The target is the mitochondrial 10 kDa heat shock protein.

Target sequence: MATSIKSIRALAPLLDRVLVQRIKAEAKTASGIFLPESSVEKLNEAKVLAVGPGALDKKGNRLPMGVAVGDRVLIPQFGGSPVKAGEEEYQLFRDSEILAKINE

Starting antibody Fv, with heavy (HC) and light (LC) chains each numbered sequentially: VH: QVQLVQSGAEVKKPGASVKVSCKASGYTSAFDLINWMRQAPGQGLEWMGWIYIRDGKPKYADKFQGRVTFTLDTSISTAYMELSRLRSDDTAVYYCARSHIIHDYFDYWGQGTLVTVSS VL: DVVMTQSPLSLPVTLGQPASISCRSSQSLLYSAGTAYLHWYLQKPGQSPQLLIYKVYNRFSGVPDRFSGSGSGTDFTLKISRVEAEDVGVYYCMQSLHQPFTFGQGTKLEIK

A model of the two together, with the target as the first chain:
Amino acid sequence: MATSIKSIRALAPLLDRVLVQRIKAEAKTASGIFLPESSVEKLNEAKVLAVGPGALDKKGNRLPMGVAVGDRVLIPQFGGSPVKAGEEEYQLFRDSEILAKINE
Amino acid sequence: QVQLVQSGAEVKKPGASVKVSCKASGYTSAFDLINWMRQAPGQGLEWMGWIYIRDGKPKYADKFQGRVTFTLDTSISTAYMELSRLRSDDTAVYYCARSHIIHDYFDYWGQGTLVTVSS
Amino acid sequence: DVVMTQSPLSLPVTLGQPASISCRSSQSLLYSAGTAYLHWYLQKPGQSPQLLIYKVYNRFSGVPDRFSGSGSGTDFTLKISRVEAEDVGVYYCMQSLHQPFTFGQGTKLEIK
Repeated sequence: MATSIKSIRALAPLLDRVLVQRIKAEAKTASGIFLPESSVEKLNEAKVLAVGPGALDKKGNRLPMGVAVGDRVLIPQFGGSPVKAGEEEYQLFRDSEILAKINE
Repeated sequence: QVQLVQSGAEVKKPGASVKVSCKASGYTSAFDLINWMRQAPGQGLEWMGWIYIRDGKPKYADKFQGRVTFTLDTSISTAYMELSRLRSDDTAVYYCARSHIIHDYFDYWGQGTLVTVSS
Repeated sequence: DVVMTQSPLSLPVTLGQPASISCRSSQSLLYSAGTAYLHWYLQKPGQSPQLLIYKVYNRFSGVPDRFSGSGSGTDFTLKISRVEAEDVGVYYCMQSLHQPFTFGQGTKLEIK
């Protein structure tokens, strides 16, 4: 069940959480006809939109985040916490749940 | 409608700094970026980096790292680009342009700011 | 850095005739879903650049349908079906998949 909020601007990830948005596949056939969104496969690739300040260690020090705003990342097909704002859907993951950065 | 309005032309000597402003008006998304490009006379376009409106954190093209600083004043919807230790080959028209962090294309551009560096 | 190579660099065209501009990238611009991050801009004389086509095929708001884009991976084409006087200027392709974002050298379209 996705959490719905009035504006995504108000959402600030806490601790080691990362706000991402999945990159949608292009919804065209080979003939150029647009497919319904329900027919489009969701990709495991996402863009990082916001990062939390980092988790705390046992001494109270901030741990560095593994990703930064603007990074292209691989995320698991399932998991994370969906967040809706308006017509857009986002996801919150913990830093450790993100599978990889795509560094090209 | 979205508009980006830049500060006026500047003439500088080598070794000086210049600060160009870019004021945004109209609707903006939570995930907008302000990009900076430059265009030397008679030449093509070169991307300098961006600043993320949401958190004010910049990203610089490696070529400009250490000489350029991007900042924001969100109270007046204005982004700034400061380029230091100017050289004659920094003479160019400097542009700001909006993008969205997901899509990375430049949909609205400022009018450009000519910066002339001459000894 | 990804090198974007445009051809031709100068394109004189008769009014009402078609025009075609090629752009080649040194690396694939294909995102994992088959989307390519290749965009086209027009810089009219004395003006700032303006977006024409984003992500290969998509015309930006207000762009006439005589402009179309095609291509895949590393080879891209911008076509103008019937050139009008207002189409004069320098056309740039740009990639935004790999940082730094890079532009082609430009193609100057002129009316013969």

All structures and outcomes here come from computation, not from experiment.

## Step 1: LC position 98

The first replacement is H to N at LC position 98, and the predicted hold on the target is neither tighter nor looser. Both side chains rest against target E104 from CDR-L3, which suggests that this contact does not need the imidazole ring. Histidine stays.

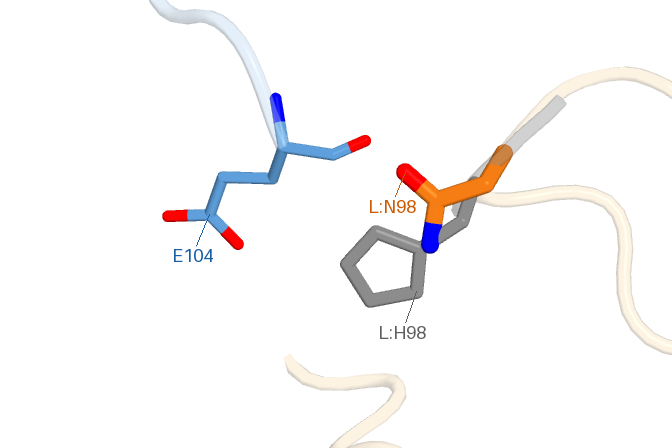
H to N at LC position 98, with the old side chain in gray, the new one in orange and target E104 in blue. Throughout, dashed lines are the polar contacts of just the one model drawn; the description keeps to bonds found in a majority of the models.

## Step 2: LC position 99

With Q to R at LC position 99, predicted affinity goes up. The glutamine in CDR-L3 has no stable partner, whereas arginine just reaches target G70, D71 and E104. These contacts are light, but two of the three residues are acidic, so a positive charge plausibly suits the area. This becomes the best design so far.

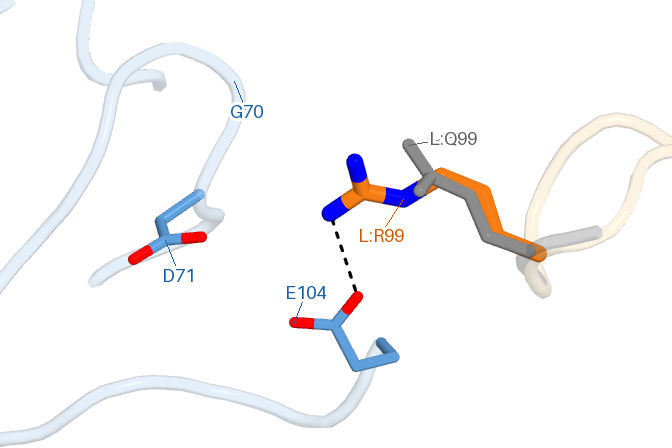
Q to R at LC position 99, with target G70, D71 and E104.

## Step 3: HC position 101

Against the best design so far, I to V at HC position 101 is predicted to make a better binder. This CDR-H3 residue keeps its backbone hydrogen bond to target K47, while its packing shifts from target V69 and G70 to L49 and V69. HC R54 also recovers a hydrogen bond to the backbone of target I8, seen in the starting model. The shorter branched side chain may let the loop settle better on this hydrophobic patch. Valine is carried forward.

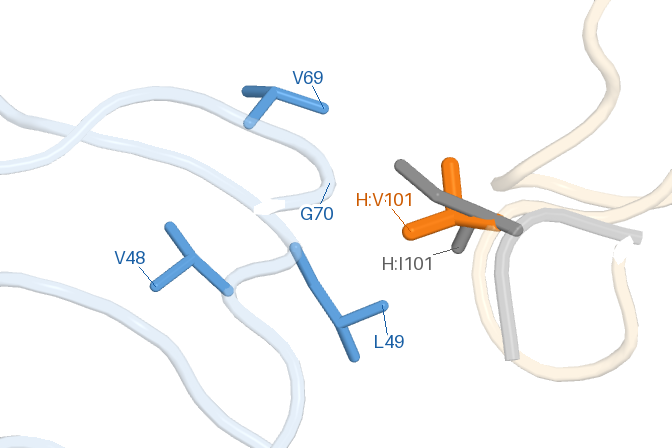
I to V at HC position 101, with target V48, L49, V69 and G70.

## Step 4: HC position 54 and LC position 99

Pairing R to T at HC position 54 with R to H at LC position 99 leaves the modelled hold far looser. Beforehand, HC R54 in CDR-H2 hydrogen-bonds to the backbone of target I8 and L11, and LC R99 by now forms a salt bridge with target D71. The variant cannot be placed reliably, so its contacts are unknown. Both replacements give up reach and charge, and this step alone cannot apportion the loss. Both arginines stay.

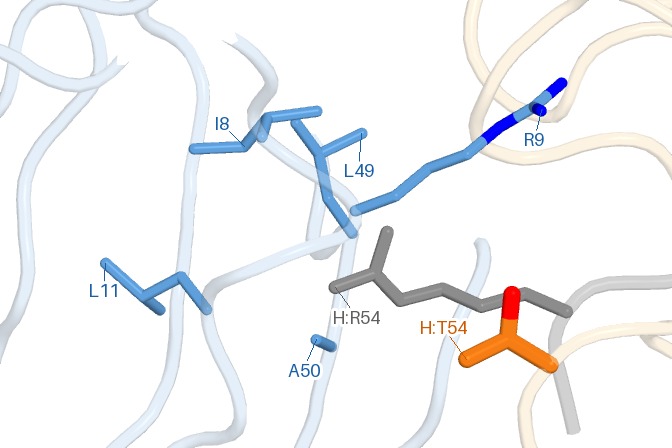
R to T at HC position 54, with target I8, R9, L11, L49 and A50.

## Step 5: HC position 54

For R to K at HC position 54 alone, predicted affinity falls steeply. Again there is no trustworthy model of the complex. Lysine preserves the charge, so the likely requirement is arginine's flat guanidinium group, whose several donors can engage the backbone of target I8 and L11 together. Losing this arginine could also suffice to explain step 4. HC R54 is retained.

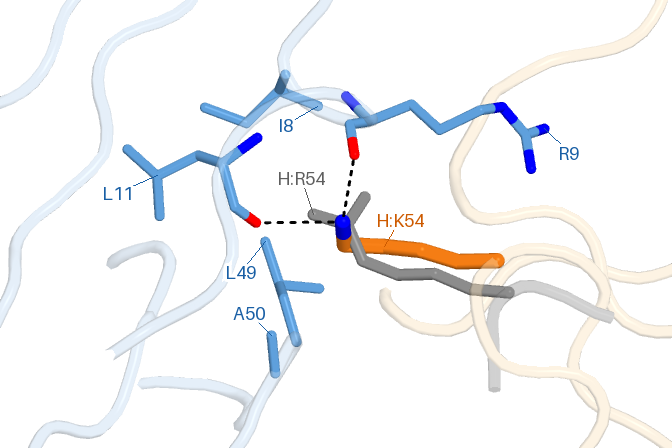
R to K at HC position 54, with target I8, R9, L11, L49 and A50.

## Step 6: LC position 33

A to H at LC position 33 is expected to give a poorer binder than the best design so far. In CDR-L1, alanine sits against target A25 and L43. Histidine keeps L43 but trades A25 for E41, and neighbouring LC S32 also settles against target L43. The ring may be too bulky for the place the methyl group occupies, and alanine stays.

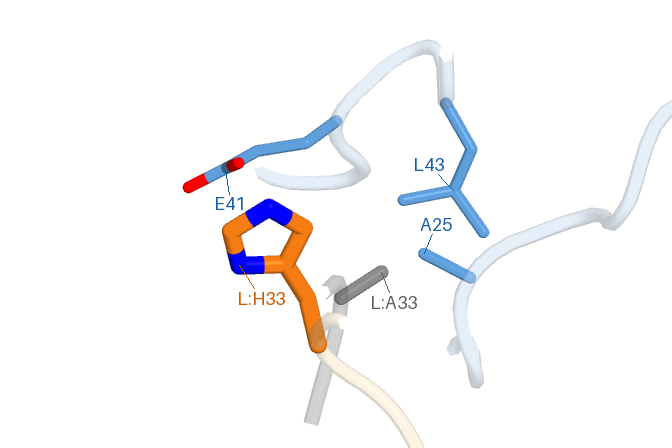
A to H at LC position 33, with target A25, E41 and L43.

## Step 7: LC positions 32 and 35

The replacements are S to K at LC position 32 and T to N at LC position 35, and the computed hold loosens. Within CDR-L1, serine grazes target L43 and E45, while lysine lies against L43 alone. Threonine's packing against target E26 gives way to a hydrogen bond from asparagine to the backbone of target K24. These exchanges do not obviously explain the loss, and neither replacement can be singled out. The pair is dropped.

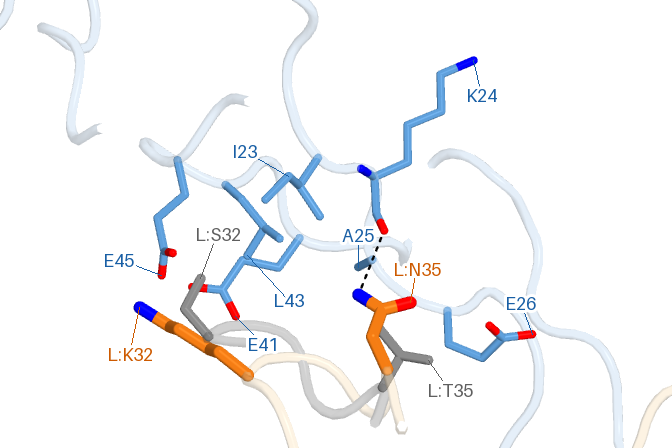
S to K at LC position 32 and T to N at LC position 35, with target residues including K24, E26, L43 and E45.

## Step 8: LC position 57

With Y to R at LC position 57, predicted affinity stays about the same. The CDR-L2 tyrosine only brushes target K28, and arginine finds no lasting contact. A position this peripheral apparently contributes little, and tyrosine remains.

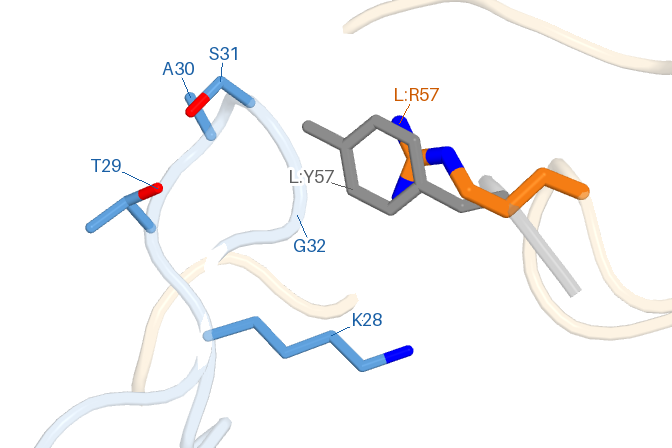
Y to R at LC position 57, with target K28 through G32.

## Step 9: HC position 52

Compared with the best design so far, Y to F at HC position 52 is predicted to bind less well. Phenylalanine preserves this CDR-H2 residue's packing against target V69, but lacks the hydroxyl that bonds to the backbone of target L49. Nearby, HC R54 loses its bond to target I8. The hydroxyl probably both anchors the ring and helps position the loop, so the loss may extend beyond a single bond. Tyrosine is kept.

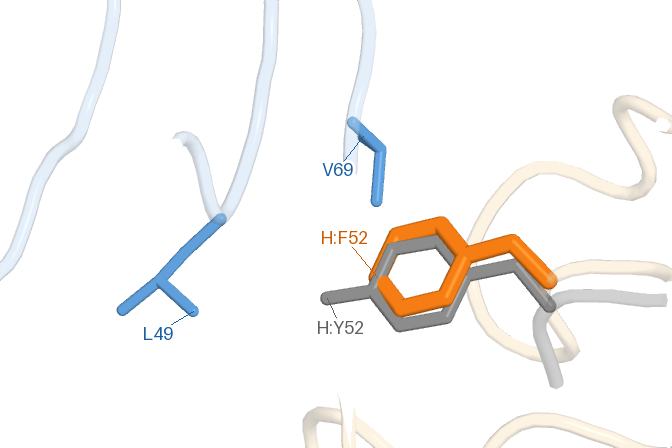
Y to F at HC position 52, with target L49 and V69.

## Step 10: HC positions 29 and 50

S to P at HC position 29 comes with W to Y at HC position 50, and the predicted grip is much weaker. Before and after, position 29 in CDR-H1 skims target R9 and position 50 in CDR-H2 skims target V69, while LC S32 gains packing against target L43. The contacts do not account for so large a drop. Proline might strain its loop, or tryptophan might support the antibody's own structure, but the two cannot be separated here. Neither replacement is kept.

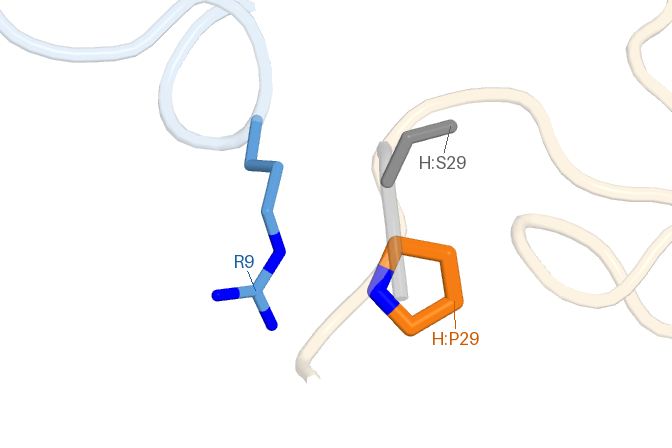
S to P at HC position 29, with target R9.

## Step 11: HC position 55

Computed affinity goes down with D to N at HC position 55. Either side chain makes only glancing contact with target V69 from CDR-H2, although across the interface LC A33 loses its packing against target A25. The direct contacts offer no explanation; conceivably the negative charge helps organize the loop around HC R54. Aspartate stays.

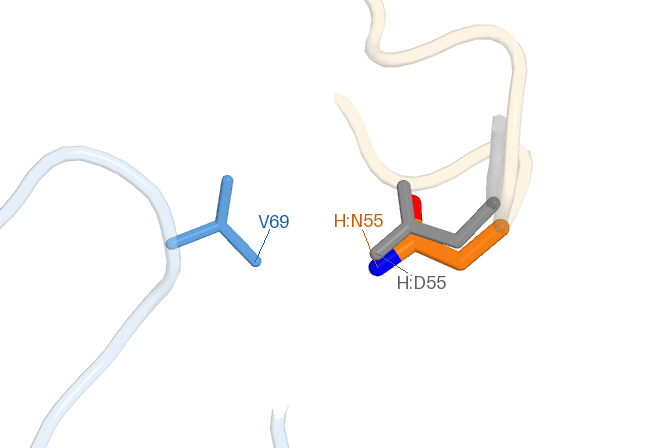
D to N at HC position 55, with target V69.

## Step 12: LC position 98

H to D at LC position 98 is predicted to leave binding essentially unchanged. Where histidine lies against target E104, aspartate brings a like charge close to it. One might expect repulsion, but as with asparagine in step 1 the position seems tolerant, perhaps because solvent screens the charges. Histidine remains.

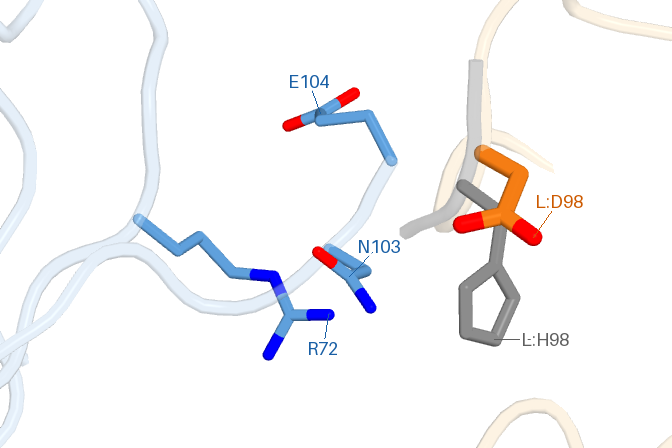
H to D at LC position 98, with target R72, N103 and E104.

## Step 13: LC position 57

The replacement is Y to S at LC position 57, and the modelled hold neither tightens nor loosens. Serine gives up tyrosine's faint contact with target K28 and makes no steady one of its own. Together with step 8, this suggests that the ring is dispensable for binding. The best design so far is unchanged.

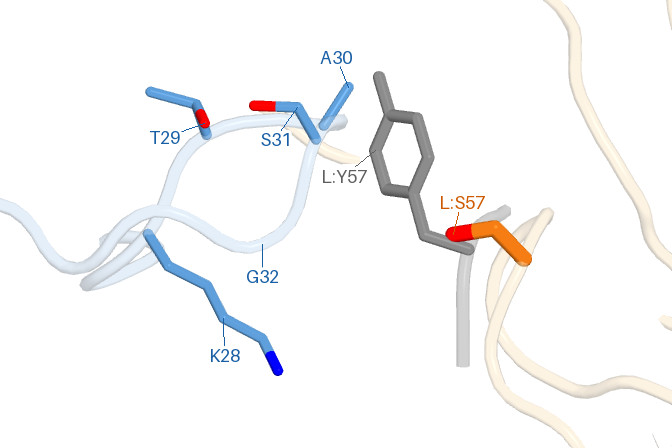
Y to S at LC position 57, with target K28 through G32.

## Step 14: HC position 104 and LC position 31

With D to E at HC position 104 and Y to D at LC position 31, predicted affinity rises sharply. In CDR-H3, glutamate keeps the salt bridge that aspartate makes with target K47. In CDR-L1, tyrosine lies across target I23, E45 and R72, whereas aspartate touches only I23. LC S32 gains a backbone hydrogen bond to target E45, while LC A33 and T35 lose their packing against target A25 and E26, respectively.

The longer glutamate may reach the lysine with better geometry, or removing the bulky ring may let CDR-L1 reseat against target E45. Neither replacement is tested alone, so the credit belongs to the pair, and both are carried forward.

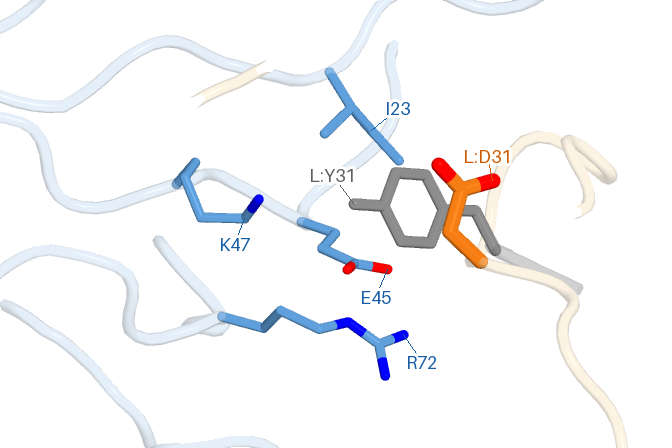
Y to D at LC position 31, with target I23, E45, K47 and R72.

## Step 15: HC position 28

Against the best design so far, T to F at HC position 28 is expected to bind about equally well. This CDR-H1 residue hydrogen-bonds to target R9 through its own backbone in both versions, which is probably why the side chain matters little. LC A33 regains contact with target A25 without evident benefit. Threonine stays.

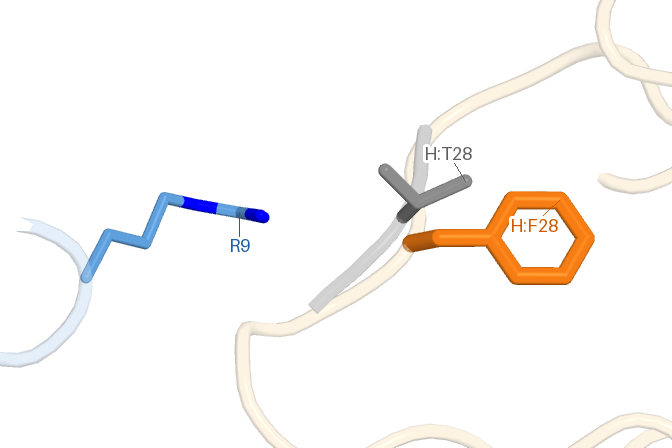
T to F at HC position 28, with target R9.

## Step 16: LC position 30

After L to M at LC position 30, the computed hold is much the same. Leucine in CDR-L1 scarcely reaches target R72, and methionine has no consistent partner, although LC A33 picks up target I23. Exchanging hydrophobic residues at this margin seems to matter little, and leucine is retained.

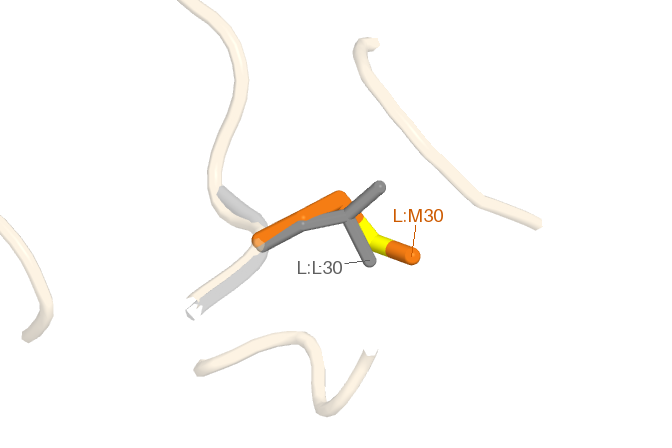
L to M at LC position 30, with no target residue near enough to be drawn.

## Step 17: HC position 30 and LC position 98

Together, A to Y at HC position 30 and H to Y at LC position 98 are predicted to make a poorer binder. The CDR-H1 tyrosine rests against target R9 as alanine does, but HC T28 loses its backbone hydrogen bond to that residue. The CDR-L3 tyrosine still contacts target E104, but lacks the hydrogen bond that histidine now makes to its backbone. LC A33 gains packing against target I23. Either lost bond could contribute to the decline, and neither replacement is kept.

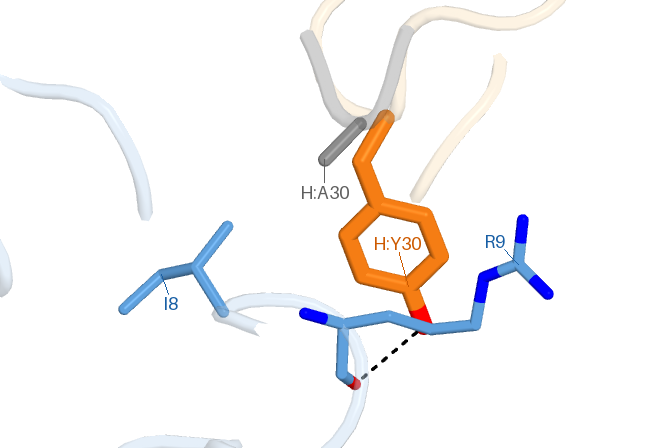
A to Y at HC position 30, with target I8 and R9.

## The final design

The best design overall is the variant from step 14, predicted to bind far better than the start and with a confidently modelled interface. It carries I to V at HC position 101, D to E at HC position 104, Y to D at LC position 31 and Q to R at LC position 99.

Final sequence: VH: QVQLVQSGAEVKKPGASVKVSCKASGYTSAFDLINWMRQAPGQGLEWMGWIYIRDGKPKYADKFQGRVTFTLDTSISTAYMELSRLRSDDTAVYYCARSHVIHEYFDYWGQGTLVTVSS VL: DVVMTQSPLSLPVTLGQPASISCRSSQSLLDSAGTAYLHWYLQKPGQSPQLLIYKVYNRFSGVPDRFSGSGSGTDFTLKISRVEAEDVGVYYCMQSLHRPFTFGQGTKLEIK

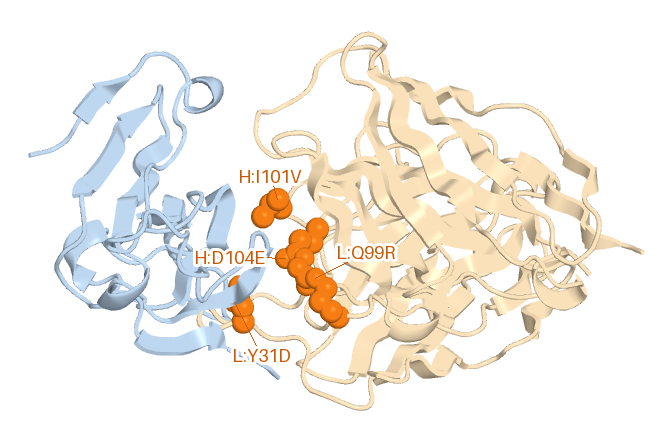
The whole final complex, with the target in pale blue, the binder in pale orange and the side chains that differ from the start as orange spheres.

## What this target wants from a binder

The predictions favor CDR-H2 side chains that hydrogen-bond to the target's backbone: arginine at HC 54 for target I8 and L11, and tyrosine at HC 52 for target L49. Beside them lies a hydrophobic patch around target L49 and V69, where valine at HC 101 is preferred to isoleucine. HC F31, against target I8, L19, L49 and Y90, and HC I102, against target K47 and L49, complete this packing, though neither is varied.

Around that centre, the models favor arginine at LC 99 near target G70 and the acidic D71. They also favor the combination of glutamate at HC 104, paired with target K47, and the small aspartate at LC 31, with LC S32 bonding to target E45. HC 28 and LC 30 and 57 tolerate the replacements tried, and LC 98 accepts asparagine or aspartate in the designs where they are tested.

The predictions argue against seemingly conservative replacements in CDR-H2, namely lysine at HC 54, phenylalanine at HC 52 and asparagine at HC 55, and against a bulky histidine at LC 33. Three combinations are disfavored only as pairs: lysine at LC 32 with asparagine at LC 35, tyrosines at HC 30 and LC 98, and, most strongly, proline at HC 29 with tyrosine at HC 50.